Substitutions in a nanobody designed against Flowering-promoting factor 1

Target, Flowering-promoting factor 1: MAGVWVFKNGVYRLVENPQADAQARKVLVHLPSGEVISSYSSLEQILRGLGWERYHGGGDAGLIRFHKHNSNDLICIPRDFSKFNSVHMFDIVVKNPNIFHVRDRS

Starting nanobody, numbered sequentially along the chain: QVQLVESGGGLVQPGGSLRLSCAASGFTFSKANLIWVRQAPGKGPEWIAYINEDSNTARDDSTKGRFTISRDNAKNTLYLQMTSLKPEDTALYYCARYDGRRSRDDYRGPGTQVTVSS

Folding the sequences together gives this model.
């Protein structure tokens, strides 16, 4: 089934069918190493090296959260890696200048 | 109430330029993360550019060098400058607010149509 936009809680978002979803074609790249991020274990290791640490507050079991020491910034990403899409990647890019970038999957 | 209203779309020839605007109200614009998304007929949505409250940006590689996101907090307005437009850029373009705490888009505008055709 093709992906459809669903209006929920004042938000349009894409649900289901990653085959038809242009976001399924994007990857997050760690520029210093050249690594394409393929798992949250790799991403977490990199983020910890950048000063991010797991934050267990917030209450949403569907999310993984990171915070930086002495900062109100959070990185919040879906626990299910299959739901990790380009908007989450963009948020990581802007919160870590010159470290990550988003490109098409080759 | 939160409102996002896009403008600046239209019919343009290949190689042309457009500047899209997104006028915002009903929230503290300077504290918001904002995105441009496009959707072509029969395609899924494509997040093309992102700007956070500190004006740091991210964009997709396929539009690198052609599309520039920016914001003017004094005017509560988000912009997308598009250049070197191609027929494959034809889509409905809309802005959205990204809720980083809930890891999702929360509000979007109705969109502005961009049609690139000779």

All structures and effects on binding described here are computed predictions, not measurements.

Variant 1. Taken together, the binder substitutions Ala58 to His and Arg102 to Ile are predicted to disfavor binding strongly relative to the start. Ala58, in CDR2, rests against target Phe90 and Val93, while Arg102, in CDR3, only grazes target Leu63. The variant cannot be placed reliably on the target, so its contacts are unknown. A larger, polar histidine may suit that hydrophobic spot poorly, but either change could be responsible.

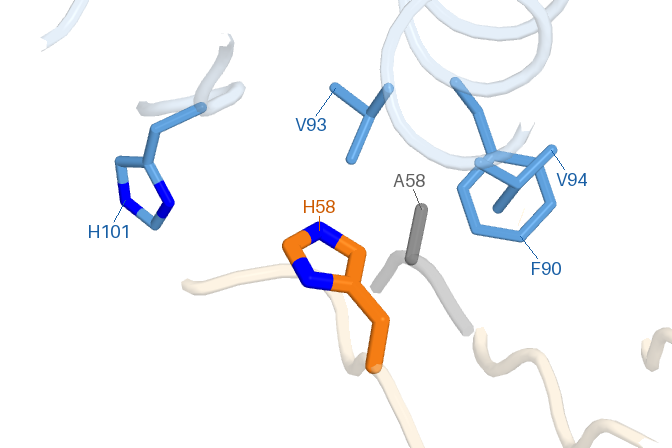
Ala58 to His, with the old side chain in gray, the new one in orange, and target Phe90, Val93, Val94 and His101 in blue. The close-ups each come from a single predicted structure, whose polar contacts are dashed; a bond that most other predictions lack is treated as absent in the text.

Variant 2. Once Tyr98 to Lys and Asp105 to Arg are introduced, the nanobody is predicted to become a much weaker binder. Both positions lie in CDR3, where Tyr98 lies against Val87 and Asp91 on a target helix and Asp105 just brushes Val87. No dependable complex emerges for the variant. Lysine might seem a natural partner for target Asp91, but its flexible chain cannot supply a ring's flat packing surface. The pair leaves open which change does the damage.

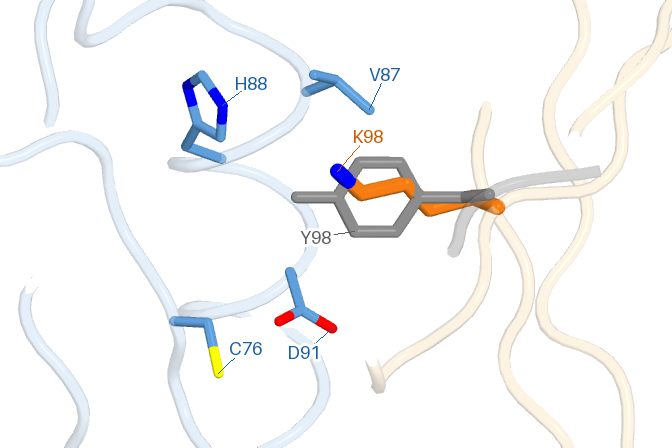
Tyr98 to Lys, laid onto the earlier design's pose, with target Cys76, Val87, His88 and Asp91.

Variant 3. The variant with Tyr50 to Ser and Asp105 to Arg loses a great deal of predicted affinity. Tyr50, in CDR2, covers target Phe90, Asp91 and Val94 and hydrogen-bonds to Asp91, whereas binder Asp105 contributes little contact. How the variant would sit is unclear. Serine keeps a hydroxyl but lacks the ring's surface and reach, a plausible cause of the loss, although Arg105, shared with the previous variant, is also a suspect.

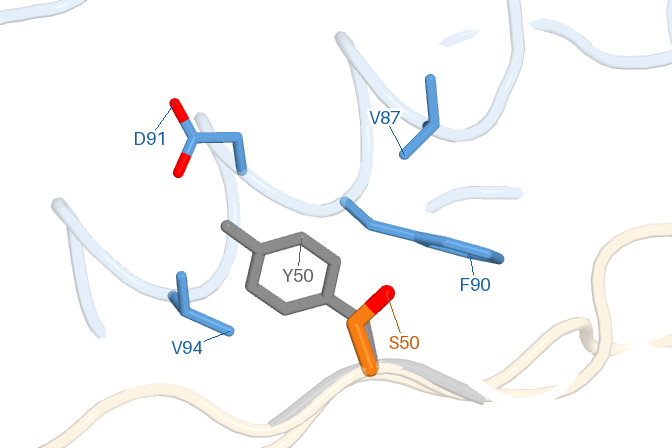
Tyr50 to Ser, laid onto the earlier design's pose, with target Val87, Phe90, Asp91 and Val94.

Variant 4. There is reason to expect that Tyr98 to Phe with Arg102 to Ile makes binding much weaker. Phenylalanine retains the ring that meets target Val87 and Asp91, yet no convincing bound arrangement is found. The tyrosine hydroxyl may matter beside the charged Asp91, or binder Arg102 may matter more than its faint contact with target Leu63 suggests.

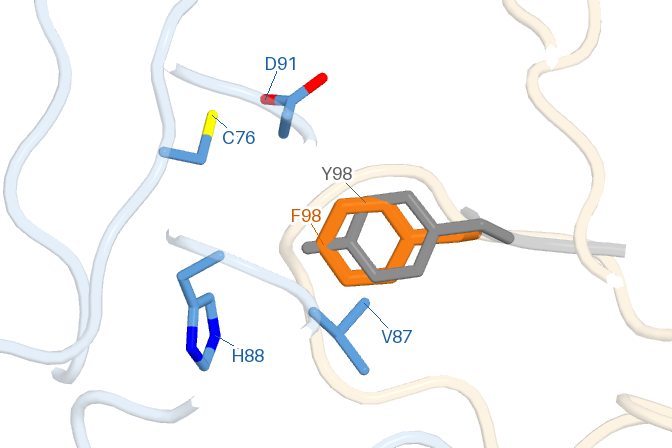
Tyr98 to Phe, with target Cys76, Val87, His88 and Asp91.

Variant 5. With Arg104 to Thr included, the binder is expected to track the best design so far closely. Neither residue at this CDR3 position makes lasting contact with the target, which probably explains why length and charge can be given up at little cost. Neighboring binder Ser103 picks up packing against target Leu63 without evident benefit, and the starting design is kept.

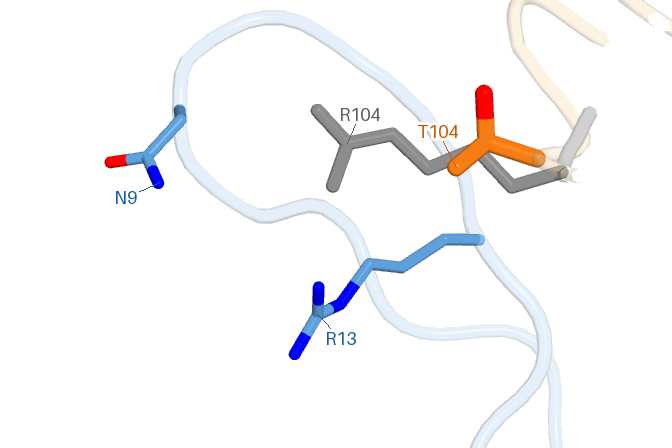
Arg104 to Thr, with target Asn9 and Arg13.

Variant 6. The likely effect of Ala58 to Leu with Asp106 to Met is that predicted binding gets much weaker. Binder Ala58 touches target Phe90 and Val93, while Asp106, in CDR3, has no consistent partner on the target. The variant's placement is too uncertain to read. Leucine is hydrophobic like those two target residues, so any trouble at position 58 would more likely be one of size, though losing Asp106 could instead unsettle CDR3.

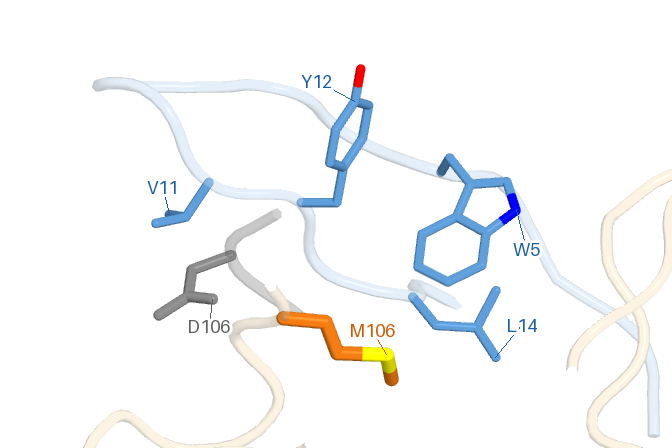
Asp106 to Met, with target Trp5, Val11, Tyr12 and Leu14.

Variant 7. Taken as a pair, Tyr98 to Gly and Asp105 to Ile appear to disfavor modelled binding heavily. Glycine removes the whole side chain that lay against target Val87 and Asp91, and may make CDR3 floppier. Isoleucine replaces an aspartate that hardly reaches Val87. Losing the ring is the more obvious hazard, but the two effects are not separated, and there is no trustworthy complex to inspect.

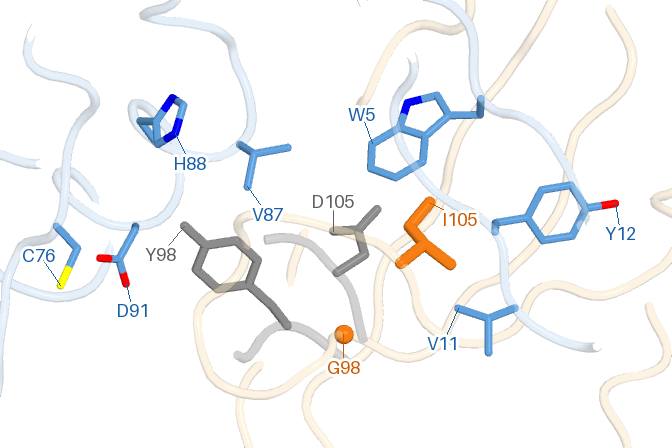
Tyr98 to Gly and Asp105 to Ile, with target residues including Trp5, Tyr12, Val87 and Asp91.

Variant 8. Once Tyr98 to Leu is introduced, the nanobody becomes a far weaker binder in the prediction. It no longer settles into a well-defined position on the target. Because the substitution comes alone, the loss can be assigned to position 98. Hydrophobicity is apparently not enough against target Val87 and Asp91, which seem to need tyrosine's flat ring, its polar tip or both.

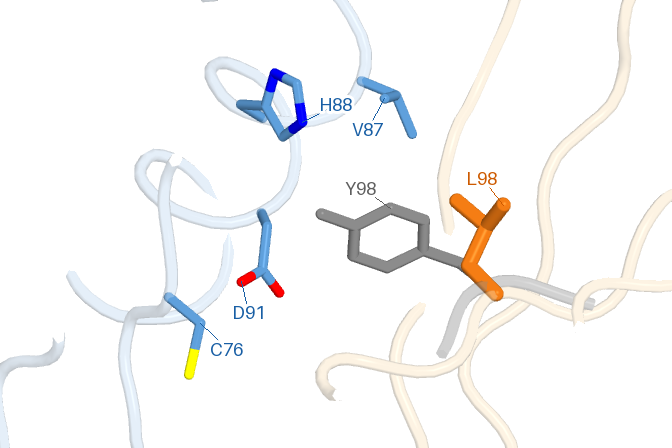
Tyr98 to Leu, laid onto the earlier design's pose, with target Cys76, Val87, His88 and Asp91.

Variant 9. The Asn56 to Arg variant gains predicted affinity. In CDR2, Asn56 only skims target Val94, whereas Arg56 lies firmly against it. Arginine carries three methylene groups before its charged end, and that longer reach probably lets it cover a hydrophobic side chain that asparagine leaves exposed. This becomes the best design so far, and Arg56 is carried forward.

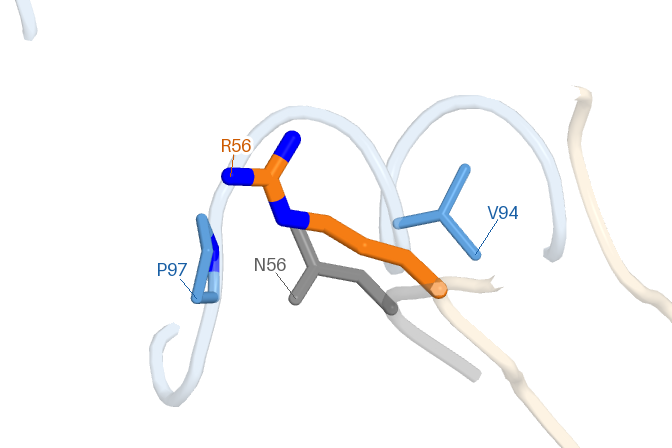
Asn56 to Arg, with target Val94 and Pro97.

Variant 10. There is reason to expect that Ser103 to Arg makes binding much weaker than in the Arg56 design. Ser103, in CDR3, nestles against target Leu63 and Cys76. It hydrogen-bonds to the Cys76 backbone, and to target His88 through both its side chain and its backbone. The variant gives no reliable complex, and a reasonable inference is that arginine is too large for this close fit.

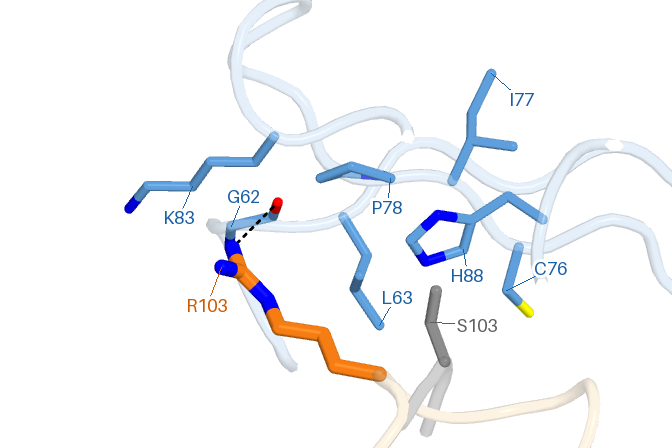
Ser103 to Arg, with target residues including Leu63, Cys76, Ile77, Pro78 and His88.

Variant 11. As long as Arg102 to Trp is included, the binder is predicted to fall far short of the best design so far. Arg102 makes only glancing contact with target Leu63, and the variant's binding position is unresolved, so the contacts do not explain the loss. Both hydrophobic replacements here, this one and the isoleucine in the earlier pairs, accompany large drops, suggesting that the loop benefits from arginine's charge or flexibility.

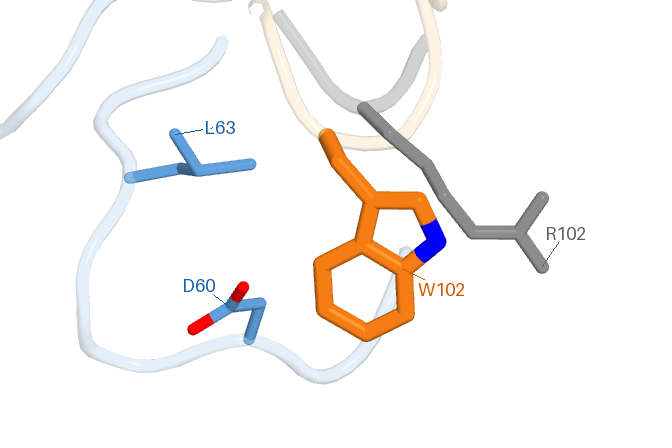
Arg102 to Trp, with the target's Asp60 and Leu63.

Variant 12. The predicted effect of Gly100 to Phe is that binding gets weaker. Gly100, in CDR3, scarcely meets target Cys76, while Phe100 presses against target Val87, His88 and Asp91. However, binder Tyr98 loses its packing with Asp91, and binder Ser103 loses both its packing and its hydrogen bond with Cys76. The new ring seems to win its contacts by displacing neighbors that were more useful.

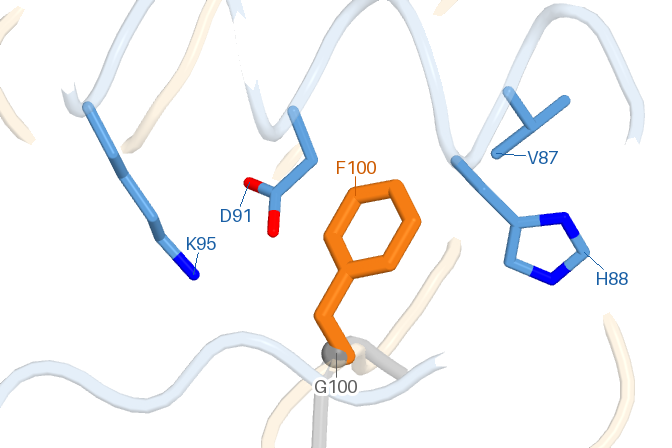
Gly100 to Phe, with target Val87, His88, Asp91 and Lys95.

Variant 13. Taken together, Asp54 to Arg and Asp105 to Val appear to favor binding in the computed complex. In CDR2, Asp54 has no stable partner on the target, but Arg54 forms a salt bridge with target Asp73. In CDR3, Val105 trades the aspartate's marginal contact with target Val87 for packing against target Trp5, and binder Trp47 also gains contact with target Ser86. Pairing opposite charges and pairing nonpolar surfaces could each help, so neither substitution gets sole credit. Both join Arg56 in the best design so far.

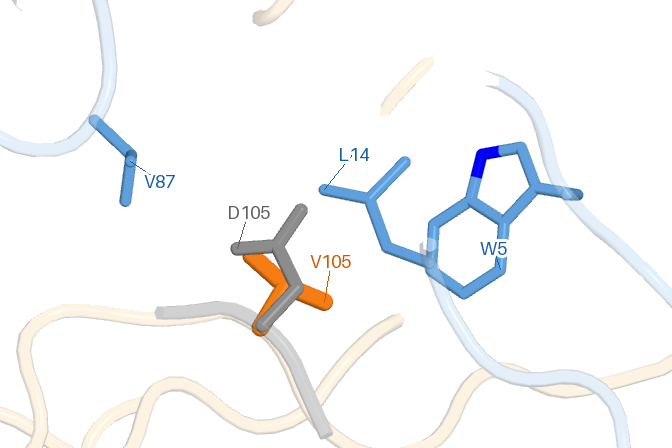
Asp105 to Val, with target Trp5, Leu14 and Val87.

Variant 14. Once Tyr50 to His and Ala58 to Phe are introduced, the nanobody is expected to bind far more weakly. His50 still meets target Phe90, Asp91 and Val94, but lacks the tyrosine's hydrogen bond to Asp91 and its contact with Val87. Phe58 keeps target Phe90 and Val93 and extends to His101 and Val102. Elsewhere, binder Arg56 reaches target Pro97, while binder Ile35 and Asp60 lose their packing with target Val87 and Lys26, respectively. The missing hydrogen bond, or a bulky ring nudging the surfaces apart, may outweigh the added contacts.

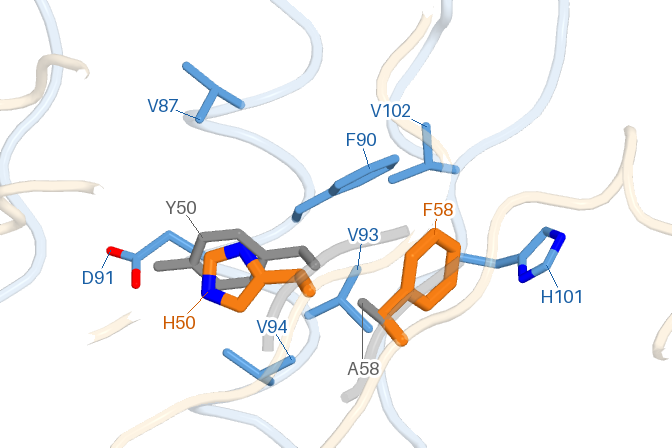
Tyr50 to His and Ala58 to Phe, with target residues including Phe90, Asp91, Val93, Val94 and His101.

Variant 15. The variant with Asn52 to Trp and Ala58 to Phe suffers a large loss of predicted affinity. In the best design so far, these CDR2 residues lie along the target helix, Asn52 against Val94 and Ala58 against Phe90 and Val93. The variant finds no credible fit. Two large rings may overcrowd this surface, though either one might be enough.

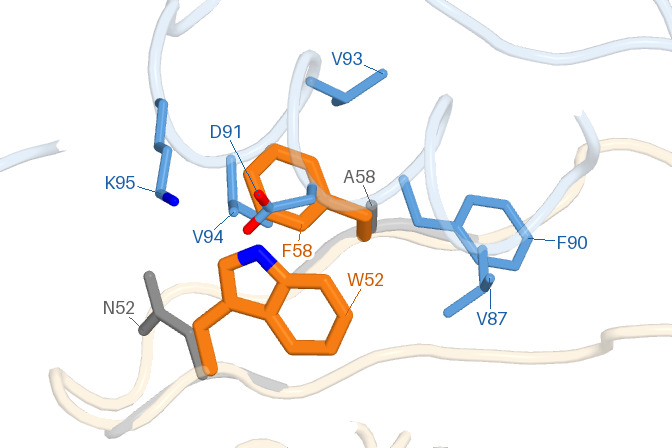
Asn52 to Trp and Ala58 to Phe, laid onto the earlier design's pose, with target residues including Phe90, Val93 and Val94.

Variant 16. There is reason to expect that Tyr98 to Leu, now in the design carrying Arg54, Arg56 and Val105, makes binding much weaker. Leu98 holds on to target Val87 but loses Asp91, and the binder shifts. Binder Gln1 meets target Asn9, binder Arg102 forms a salt bridge with target Asp60, and binder Arg108 makes a backbone hydrogen bond with target Tyr12. Meanwhile, binder Ile35 and Tyr50 come away from target Val87, and binder Asn52 from target Val94. Tyr98 therefore seems to help seat the whole binder on the helix.

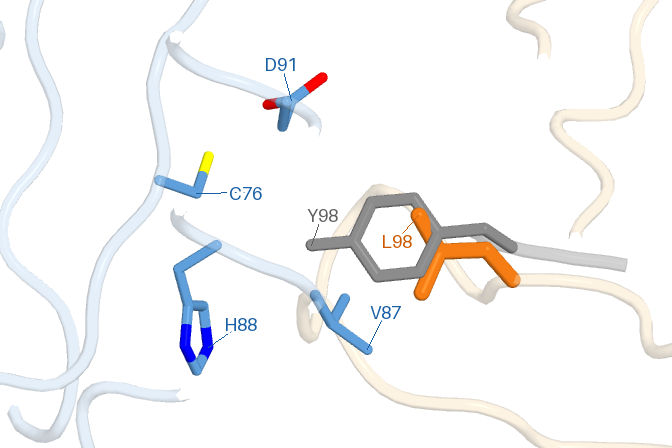
Tyr98 to Leu, with target Cys76, Val87, His88 and Asp91.

Variant 17. With Ser103 to Ala included, the binder is predicted to outbind the best design so far. Ala103 keeps the packing against target Cys76 and the backbone hydrogen bond to target His88. It gives up serine's side-chain hydrogen bonds and the contact with target Leu63, while binder Trp47 gains packing with target Leu14. A hydroxyl must shed water to enter an interface, and serine's bonds may not have repaid that cost. Alongside the arginine result, this suggests that small size matters most here. Ala103 is kept.

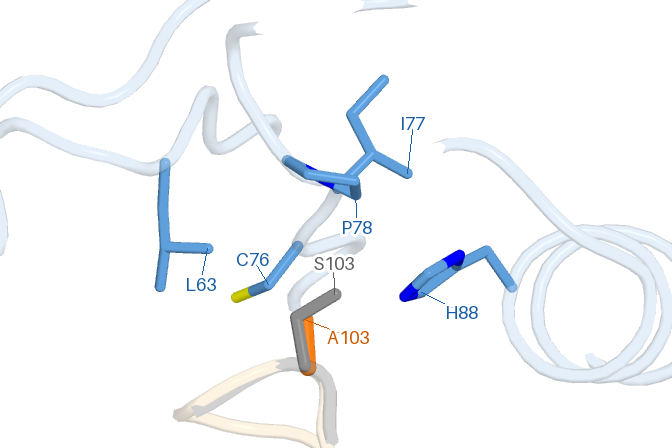
Ser103 to Ala, with target Leu63, Cys76, Ile77, Pro78 and His88.

The best design overall is variant 17, which combines Asp54 to Arg, Asn56 to Arg, Ser103 to Ala and Asp105 to Val. Its interface is modelled with confidence, and it is predicted to bind far better than the start.

Final nanobody: QVQLVESGGGLVQPGGSLRLSCAASGFTFSKANLIWVRQAPGKGPEWIAYINERSRTARDDSTKGRFTISRDNAKNTLYLQMTSLKPEDTALYYCARYDGRRARVDYRGPGTQVTVSS

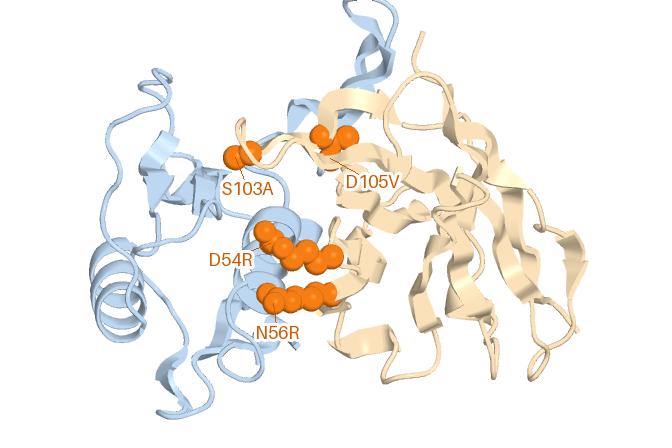
The whole final complex, with the target in pale blue, the binder in pale orange and the side chains that differ from the start as orange spheres.

The predictions favor a binder that covers the helical surface formed by target Val87, Phe90, Asp91, Val93 and Val94. Aromatic binder residues carry this contact: framework Trp47, Tyr50 with its hydrogen bond to Asp91, and Tyr98, whose importance is the most directly supported. Binder Ile35, Asn52 and Ala58 fill in around them, and a long arginine at 56 both lies against target Val94 and hydrogen-bonds to its backbone in the final design.

Around that core, the predictions favor glycine at binder position 100, arginine at 102 and a small side chain at 103, where the backbone bonds to target His88. A positive charge at 54 facing target Asp73 and a compact hydrophobic residue at 105 facing target Trp5 are favored as a pair, while position 104 accepts either arginine or threonine.

They argue against replacing binder Tyr98, adding bulk at 100 or 103, or putting a large hydrophobic residue at 102. Replacing Tyr50 and enlarging 52 or 58 also look risky, though those changes were only tried in pairs. New contacts appear worthwhile only when they leave the binder's fit on the helix intact.